# Side-chain replacements in a minibinder against a cupin type-2 domain-containing protein

The target is a cupin type-2 domain-containing protein.

Target sequence: MHLQAGNLFTTDSQRDADEQIDLLVTGQRLNVERIVSMGHTSPDGFWYDDSRAEWVVLLSGAAVLEFEEGPTRHEMHPGDYVLIEPHCRHRVAWTHEETQSVWLAIYYER

Starting minibinder sequence: QDWDRVYDRIARDPEATEAFAEESPISEYFVRMLRALAAGGRRRMMRRIARRHPPAMRALARRLQ

The predicted pose of the binder on its target:
């Protein structure tokens, strides 16, 4: 028997040029990922544009998402979530530079 | 496809993506993003994106082989 268990708040405390990204669930039509950011943002000019919907919650820390269309900076505090529709272009504009931001993201086909 | 090798190739020789970038505006967008991720040391983010955009990433991998 194989139990897959963990704690989303168990993170590597060292500052890294890259975010921590863990695939927690991989399905044919659904993925679940945990992401840890500290000061990481999307590269200049980069917009995520995914054919899957994305439901993402911030569990700790602080961040700002930016959406390409509309008036569109969206502050994220712990407990906040967004549902991002397929092809809704977005980016991470800011993440807190002194504390880790822990995200749980679910991508699924609509 | 070994996306770590794709990352390493783009990081060492971003101009290897030039022919792919010229194929379409969609190709140019992906190349710009991938070059920025490689320059920033964002290997794990590139793998994440490859999982979500397989056709474009597979086409790029073919070009870099």
């Amino acid at each position: 028997m194989h139990l897959q268990a963990g704690n989303l708040f168990t993170t590597d405390s060292q500052r890294d040029a890259d975010e921590q990204i863990d695939l927690l669930v991989t399905g044919q039509r659904l993925n679940v990922e945990r992401i840890v950011s500290m000061g990481h943002t999307s590269p200049d000019g980069f917009w995520y544009d995914d054919s899957r919907a994305e439901w993402v919650v911030l569990l700790s820390g602080a961040a700002v998402l930016e959406f390409e269309e509309g008036p569109t900076r969206h502050e994220m505090h712990p407990g906040d979530y967004v549902l991002i529709e397929p092809h809704c272009r977005h980016r991470v504009a800011w993440t807190h530079e002194e504390t880790q931001s822990v995200w749980l993201a679910i991508y699924y086909e609509r | 496809q070994d996306w770590d090798r794709v990352y390493d190739r783009i990081a060492r020789d971003p101009e290897a993506t030039e022919a792919f970038a010229e194929e379409s505006p969609i190709s140019e967008y992906f190349v710009r993003m991938l070059r920025a991720l490689a320059a920033g040391g964002r290997r794990r983010m590139m793998r994440r994106i490859a999982r979500r955009h397989p056709p474009a990433m597979r086409a790029l991998a073919r070009r870099l082989q």

All structures and effects on binding described here are predictions, presumably sensible estimates but not measurements.

## Arg42Gln/Arg52Ser

With Arg42Gln/Arg52Ser, computed binding goes down relative to the starting design, which serves as the template until a variant surpasses it. Two binder arginines, one in a loop and one in helix 4, give way to neutral polar residues. Neither design is placed reliably on the target, so contacts cannot explain the result.

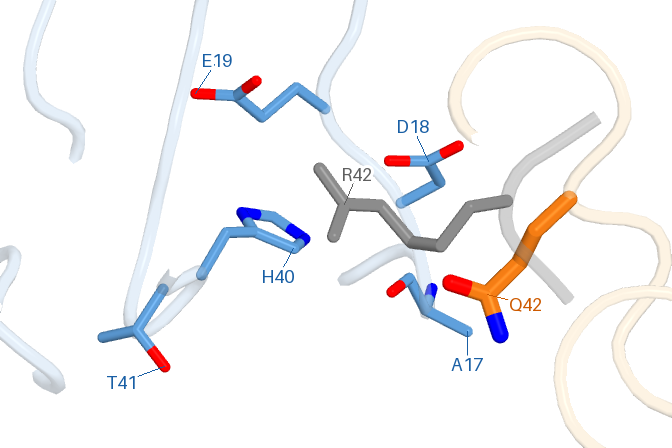
Arg42Gln, with the old side chain in gray, the new one in orange, and target residues including Asp18, Glu19 and His40 in blue. Throughout, dashed lines are the polar contacts of just the one model drawn; only those that persist from model to model count as bonds in the text.

## Met33Phe

Met33Phe is expected to hurt binding. A flexible side chain in binder helix 3 becomes a rigid aromatic ring, which may be harder to accommodate, although the binding mode is too uncertain to tell.

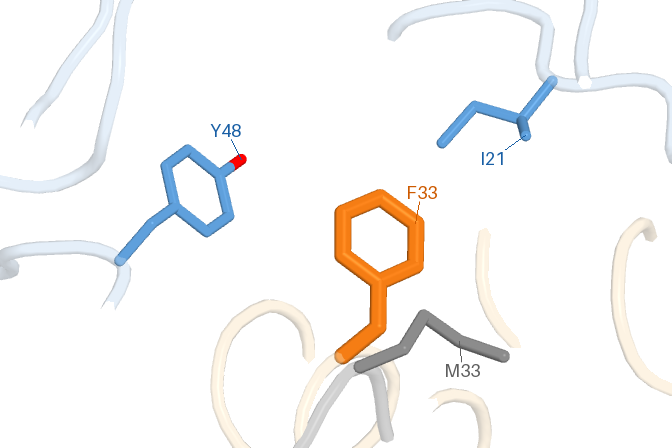
Met33Phe near target Ile21 and Tyr48, with the old binder laid onto the new pose.

## Arg42Gln/Arg44Ser

The pair Arg42Gln/Arg44Ser is predicted to destabilize the complex. It removes two positive charges where the binder's loop enters helix 4. Weaker attraction to an acidic target is a plausible cause, but there are no dependable contacts to support it.

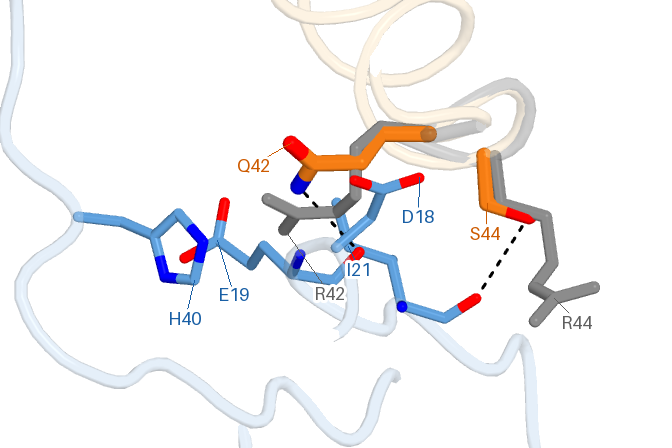
Arg42Gln/Arg44Ser near target Asp18, Glu19, Ile21 and His40, with the old binder laid onto the new pose.

## Arg32Val

Arg32Val lowers computed binding. In binder helix 3, a long, charged residue becomes a short, branched one that is generally less suited to helices. With the arrangement of the two proteins unresolved, the cause remains open.

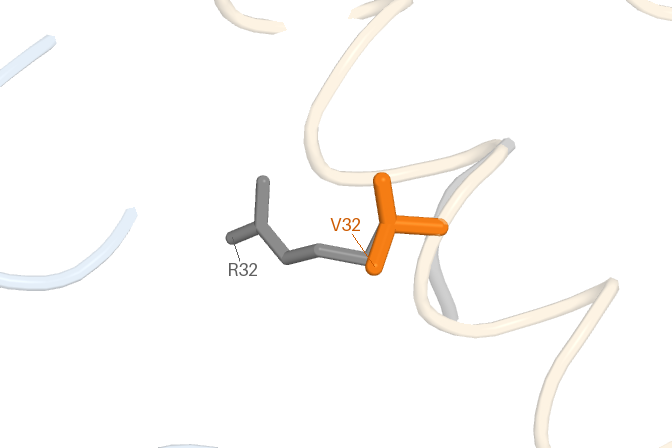
Arg32Val, with the old binder laid onto the new pose and no target residue near enough to draw.

## Arg48Ile

The replacement Arg48Ile is expected to hurt. It trades charge and hydrogen-bond donors in binder helix 4 for hydrophobic surface. No trustworthy interface is available before or after the change to show what is lost.

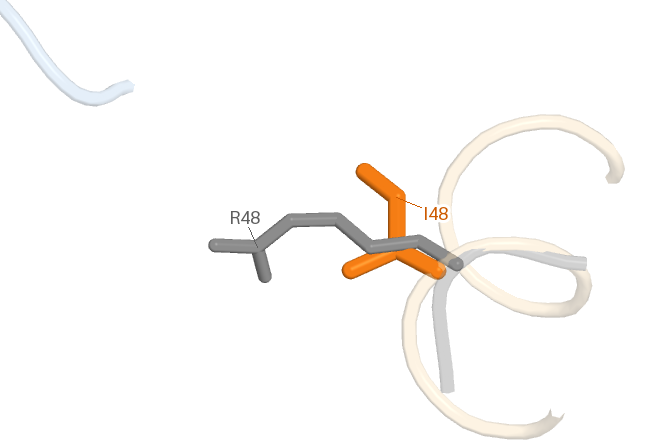
Arg48Ile, with the old binder superposed on the new pose and no target residue within drawing range.

## Arg48Asn

Computed binding goes down with Arg48Asn, and the binder's placement stays uncertain. Since a polar and a hydrophobic substitute both fall short, arginine's charge or reach probably matters here. The starting design remains the template.

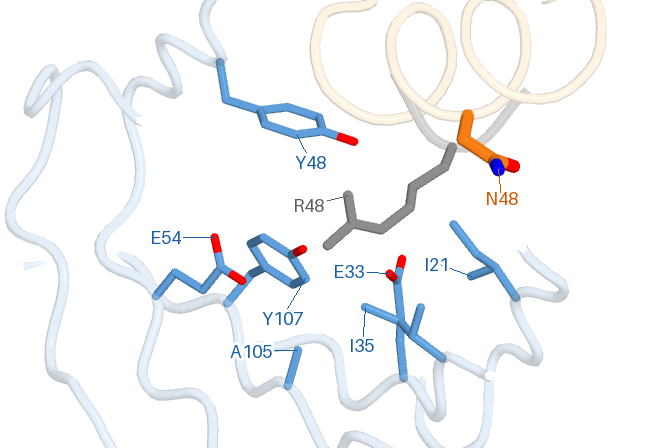
Arg48Asn among target residues including Ile21, Glu33, Ile35, Tyr48 and Tyr107.

## Gly40Ala/Ile49Phe

Gly40Ala/Ile49Phe is predicted to stabilize the complex greatly. The binder now adopts a well-defined position, in which its Ala40, in helix 3, rests against target Pro43, and its Phe49, in helix 4, meets target Phe46.

Alanine favors a helix more than glycine does and offers a methyl group to the proline ring, while phenylalanine presents a broad surface to an aromatic partner. Either could account for the gain, and their contributions cannot be separated. Both are carried forward in the new template.

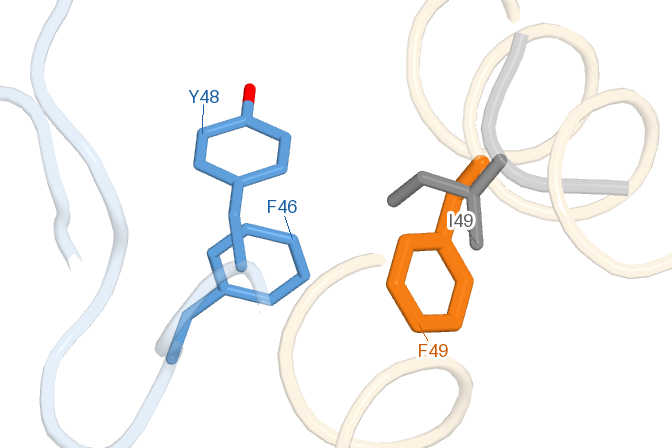
Ile49Phe beside target Phe46 and Tyr48.

## Arg42Asn/Arg48Met

With Arg42Asn/Arg48Met, computed binding goes down sharply. In the template, binder Arg42 forms salt bridges with target Asp18 and Glu19, lies against Asp18 and His40, and donates a hydrogen bond to the Thr41 backbone. Binder Arg48 extends across target Ile21 and Ile35, pairs with Glu33 and hydrogen-bonds to Tyr48.

The variant has no dependable binding mode. Neither new residue can form a salt bridge, which probably contributes to the loss, though the share of each is unknown. Both arginines stay.

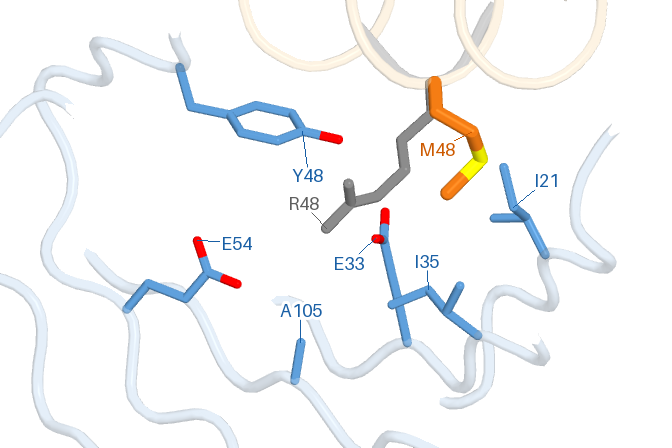
Arg48Met near target Ile21, Glu33, Ile35 and Tyr48, with the variant laid onto the template's pose.

## Leu37Val

Leu37Val is expected to help binding. The leucine in binder helix 3 touches both Pro43 and Phe46 of the target, whereas valine keeps only Phe46. Meanwhile, binder Met45 leaves target Ile21 and settles against Pro43 and Phe46. The shorter side chain may therefore make room for its neighbor to join the nonpolar cluster on this target loop. The variant becomes the template.

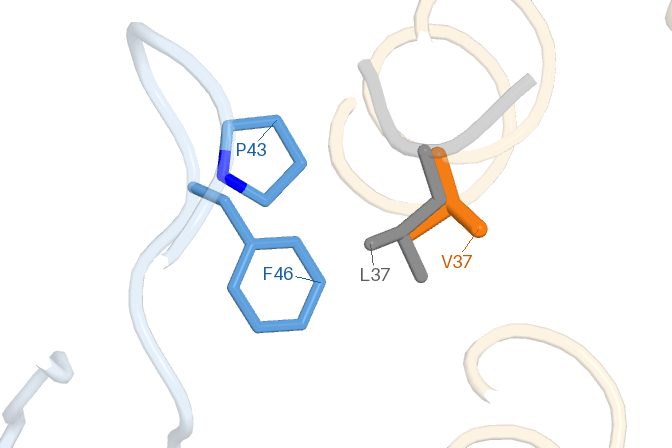
Leu37Val next to target Pro43 and Phe46.

## Ala36Val

Computed binding goes up with Ala36Val. Binder Ala36 only grazes target Pro43 and Asp44, while valine makes a packing contact with target Phe46. Its additional methyl groups presumably help bury a ring already flanked by binder Met33, Val37, Met45 and Phe49. Val36 joins the template.

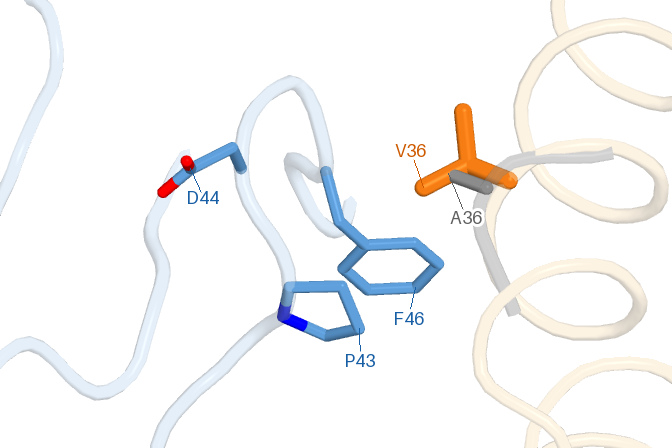
Ala36Val with target Pro43, Asp44 and Phe46.

## Met33Ile

Met33Ile is predicted to destabilize the complex severely. Binder Met33 nestles against target Phe46 and Trp47, and with isoleucine the binder can no longer be positioned reliably. Phenylalanine also fares worse here, albeit in the starting design, so hydrophobicity alone seems insufficient. The site may need methionine's flexible, unbranched shape.

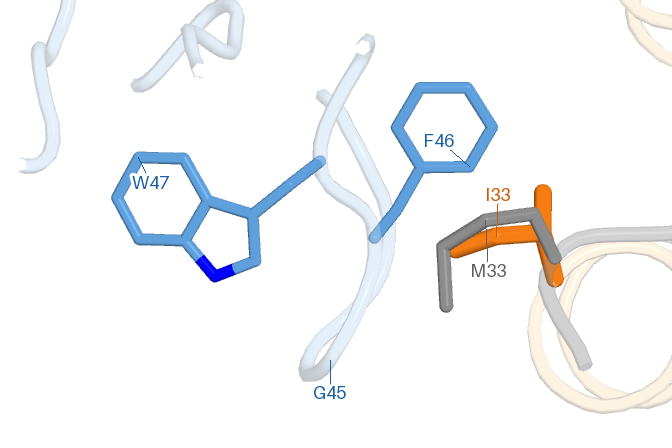
Met33Ile alongside target Gly45, Phe46 and Trp47.

## Met45Arg

Met45Arg brings a large drop in computed binding. The side chain of binder Met45 covers target Pro43 and Phe46, while its backbone hydrogen-bonds to target Asp18. With arginine, the binding mode becomes uncertain. A likely reason is the cost of putting a charge into a nonpolar cluster, even with acidic target residues close by.

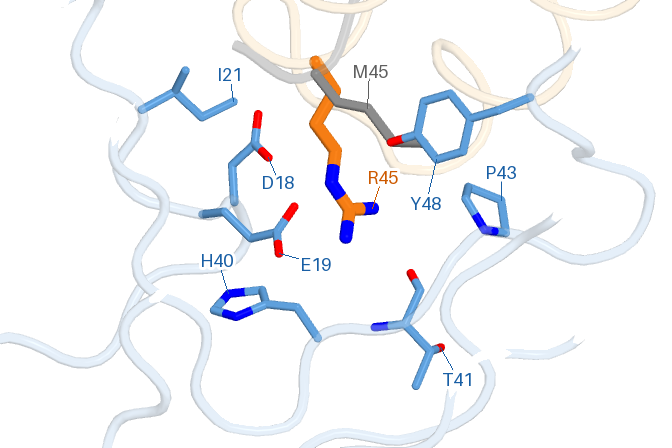
Met45Arg near target Asp18, Ile21, Pro43 and Tyr48, with the variant laid onto the template's pose.

## Arg44Trp

Arg44Trp is expected to hurt considerably. Binder Arg44 forms a salt bridge with target Asp16, hydrogen-bonds to the backbone of Asp18 and Glu19, and engages Asp18 through its own backbone. Tryptophan lies against target Asp18, Glu19 and His40 without making these polar bonds.

The loss spreads: binder Arg42 gives up its packing with target Asp18 and its salt bridge to Glu19, and binder Arg43 loses its backbone hydrogen bond to target Asp18. Arg44 thus appears to secure a wider network, and it stays in the template.

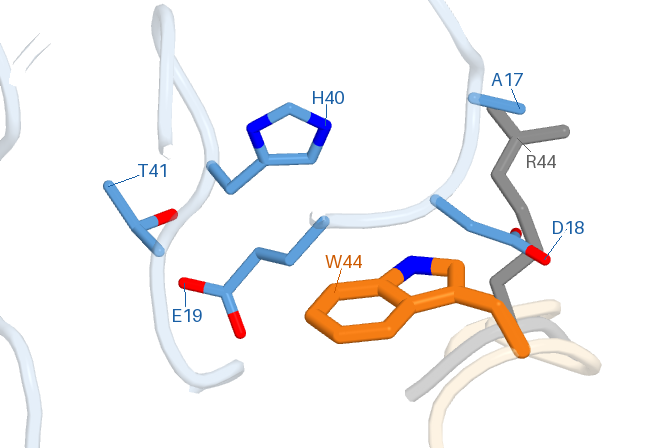
Arg44Trp near target Asp18, Glu19 and His40, with the old binder laid onto the new pose.

## Met33Val/Arg42Lys

Computed binding falls steeply with Met33Val/Arg42Lys, and no reliable interface remains. At binder position 33, valine is probably too short and branched to fit target Phe46 and Trp47 as methionine does. At binder position 42, lysine preserves the charge but lacks arginine's broad array of donors, which may be needed to engage target Asp18, Glu19 and Thr41 together. Either replacement could be responsible, and neither is kept.

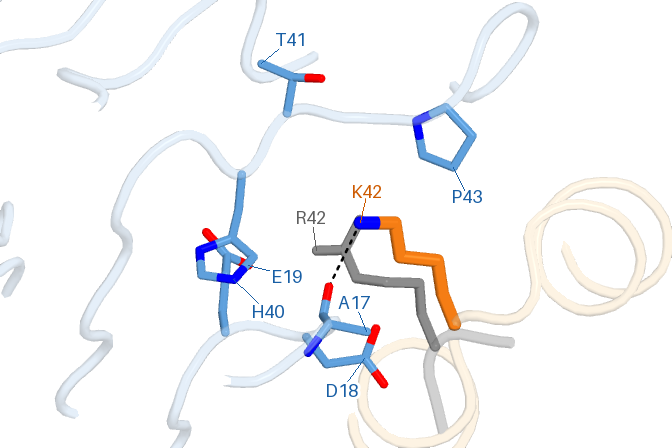
Arg42Lys among target residues including Asp18, Glu19, His40 and Thr41.

## Arg51Tyr

Arg51Tyr is predicted to destabilize the complex markedly. Binder Arg51 makes a salt bridge with Glu33 in a target strand, whereas tyrosine leans on target Leu23 instead. Farther along the interface, binder Arg44 loses its hydrogen bond to the backbone of target Asp18. The new nonpolar contact apparently does not compensate for the lost polar ones.

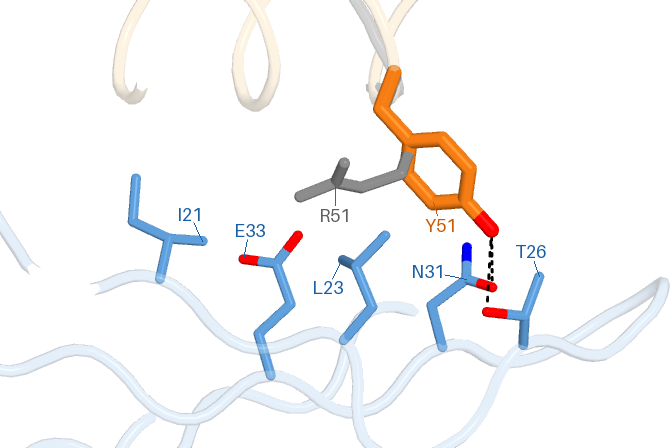
Arg51Tyr with target residues including Ile21, Leu23 and Glu33.

## Tyr29Val/Arg44Tyr

The combination Tyr29Val/Arg44Tyr is expected to hurt binding greatly. In the template, binder Tyr29 rests on target Asp49 and hydrogen-bonds to the backbone of Trp47 and Asp49, which a valine side chain cannot do. Tyrosine at binder position 44 likewise cannot reproduce the salt bridge to target Asp16.

The variant's placement is unresolved. The Arg44Trp result suggests that losing Arg44 could suffice, so the separate importance of Tyr29 is uncertain.

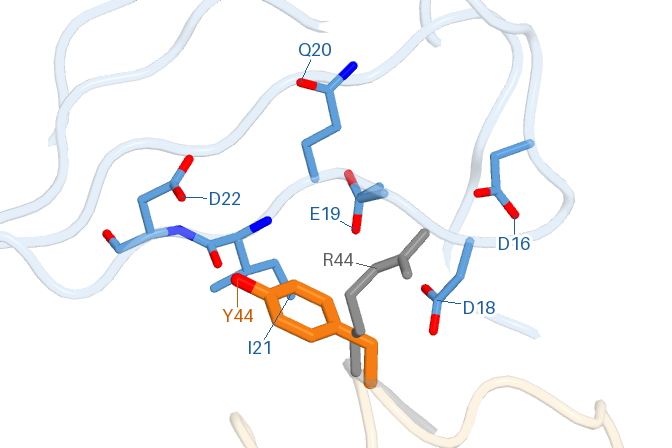
Arg44Tyr near target Asp16, Asp18 and Glu19, with the variant laid onto the template's pose.

## Arg48Lys/Arg51Ile

With Arg48Lys/Arg51Ile, computed binding goes down by a wide margin. Both binder arginines form salt bridges with target Glu33, and Arg48 also contacts target Ile21 and Ile35 and hydrogen-bonds to Tyr48 and Tyr107. Lysine retains only the contact with target Ile21, and isoleucine just brushes target Leu23.

Binder Arg52 shifts its salt bridge from target Glu54 to Glu33 and gains a hydrogen bond to Tyr107, while binder Arg32 no longer sits near the like-charged target Arg89. These adjustments seem insufficient, and binder Arg44 also loses its hydrogen bond to the target Asp18 backbone. The effects of the two replacements cannot be disentangled, and the template is unchanged.

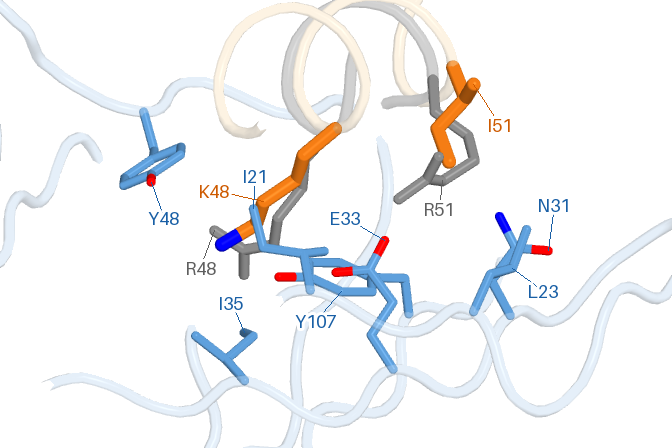
Arg48Lys/Arg51Ile among target residues including Ile21, Leu23, Glu33, Tyr48 and Tyr107.

## The design carrying Ala36Val/Leu37Val/Gly40Ala/Ile49Phe

The highest-ranked design carries Ala36Val/Leu37Val/Gly40Ala/Ile49Phe. Its computed binding is far better than that of the starting design, and its interface is predicted with confidence.

Final minibinder sequence: QDWDRVYDRIARDPEATEAFAEESPISEYFVRMLRVVAAAGRRRMMRRFARRHPPAMRALARRLQ

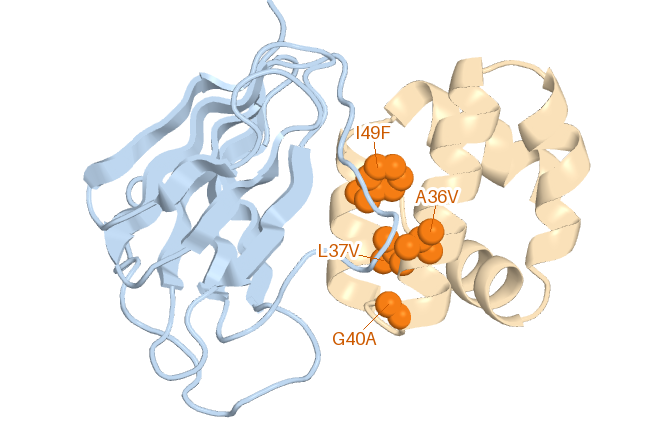
The whole complex, with the target in pale blue, the binder in pale orange, and the side chains of Ala36Val/Leu37Val/Gly40Ala/Ile49Phe as orange spheres.

## What the predictions favor against this target

The predictions favor a closely fitted nonpolar cluster around the target loop bearing Pro43, Phe46 and Trp47. The binder supplies flexible methionines at 33 and 45, compact valines at 36 and 37, and a small alanine at 40 with an aromatic phenylalanine at 49, the last two assessed only together. Fit seems to count for more than bulk, since enlarging position 36 and shrinking position 37 are both expected to help.

Around this cluster, the predictions favor arginines facing the target's acidic residues. Binder Arg42 and Arg44 engage the target loop containing Asp16, Asp18 and Glu19, assisted by backbone hydrogen bonds from binder residues 43 to 45. Binder Arg48 and Arg51 converge on target Glu33, and binder Arg52 pairs with target Asp50 and Glu54. Binder Tyr29 adds hydrogen bonds to the target backbone, although neither it, Arg42 nor Arg52 is tested alone.

The changes to avoid, according to these predictions, are a branched or aromatic residue at binder position 33, a positive charge at 45, and aromatic or other neutral residues in place of the salt-bridging arginines. Lysine appears only in unfavorable double replacements and should not be assumed to substitute for arginine. Even an apparent repulsion calls for care: binder Arg32 lies near target Arg89 in the final complex, yet valine there lowers the computed binding of the starting design.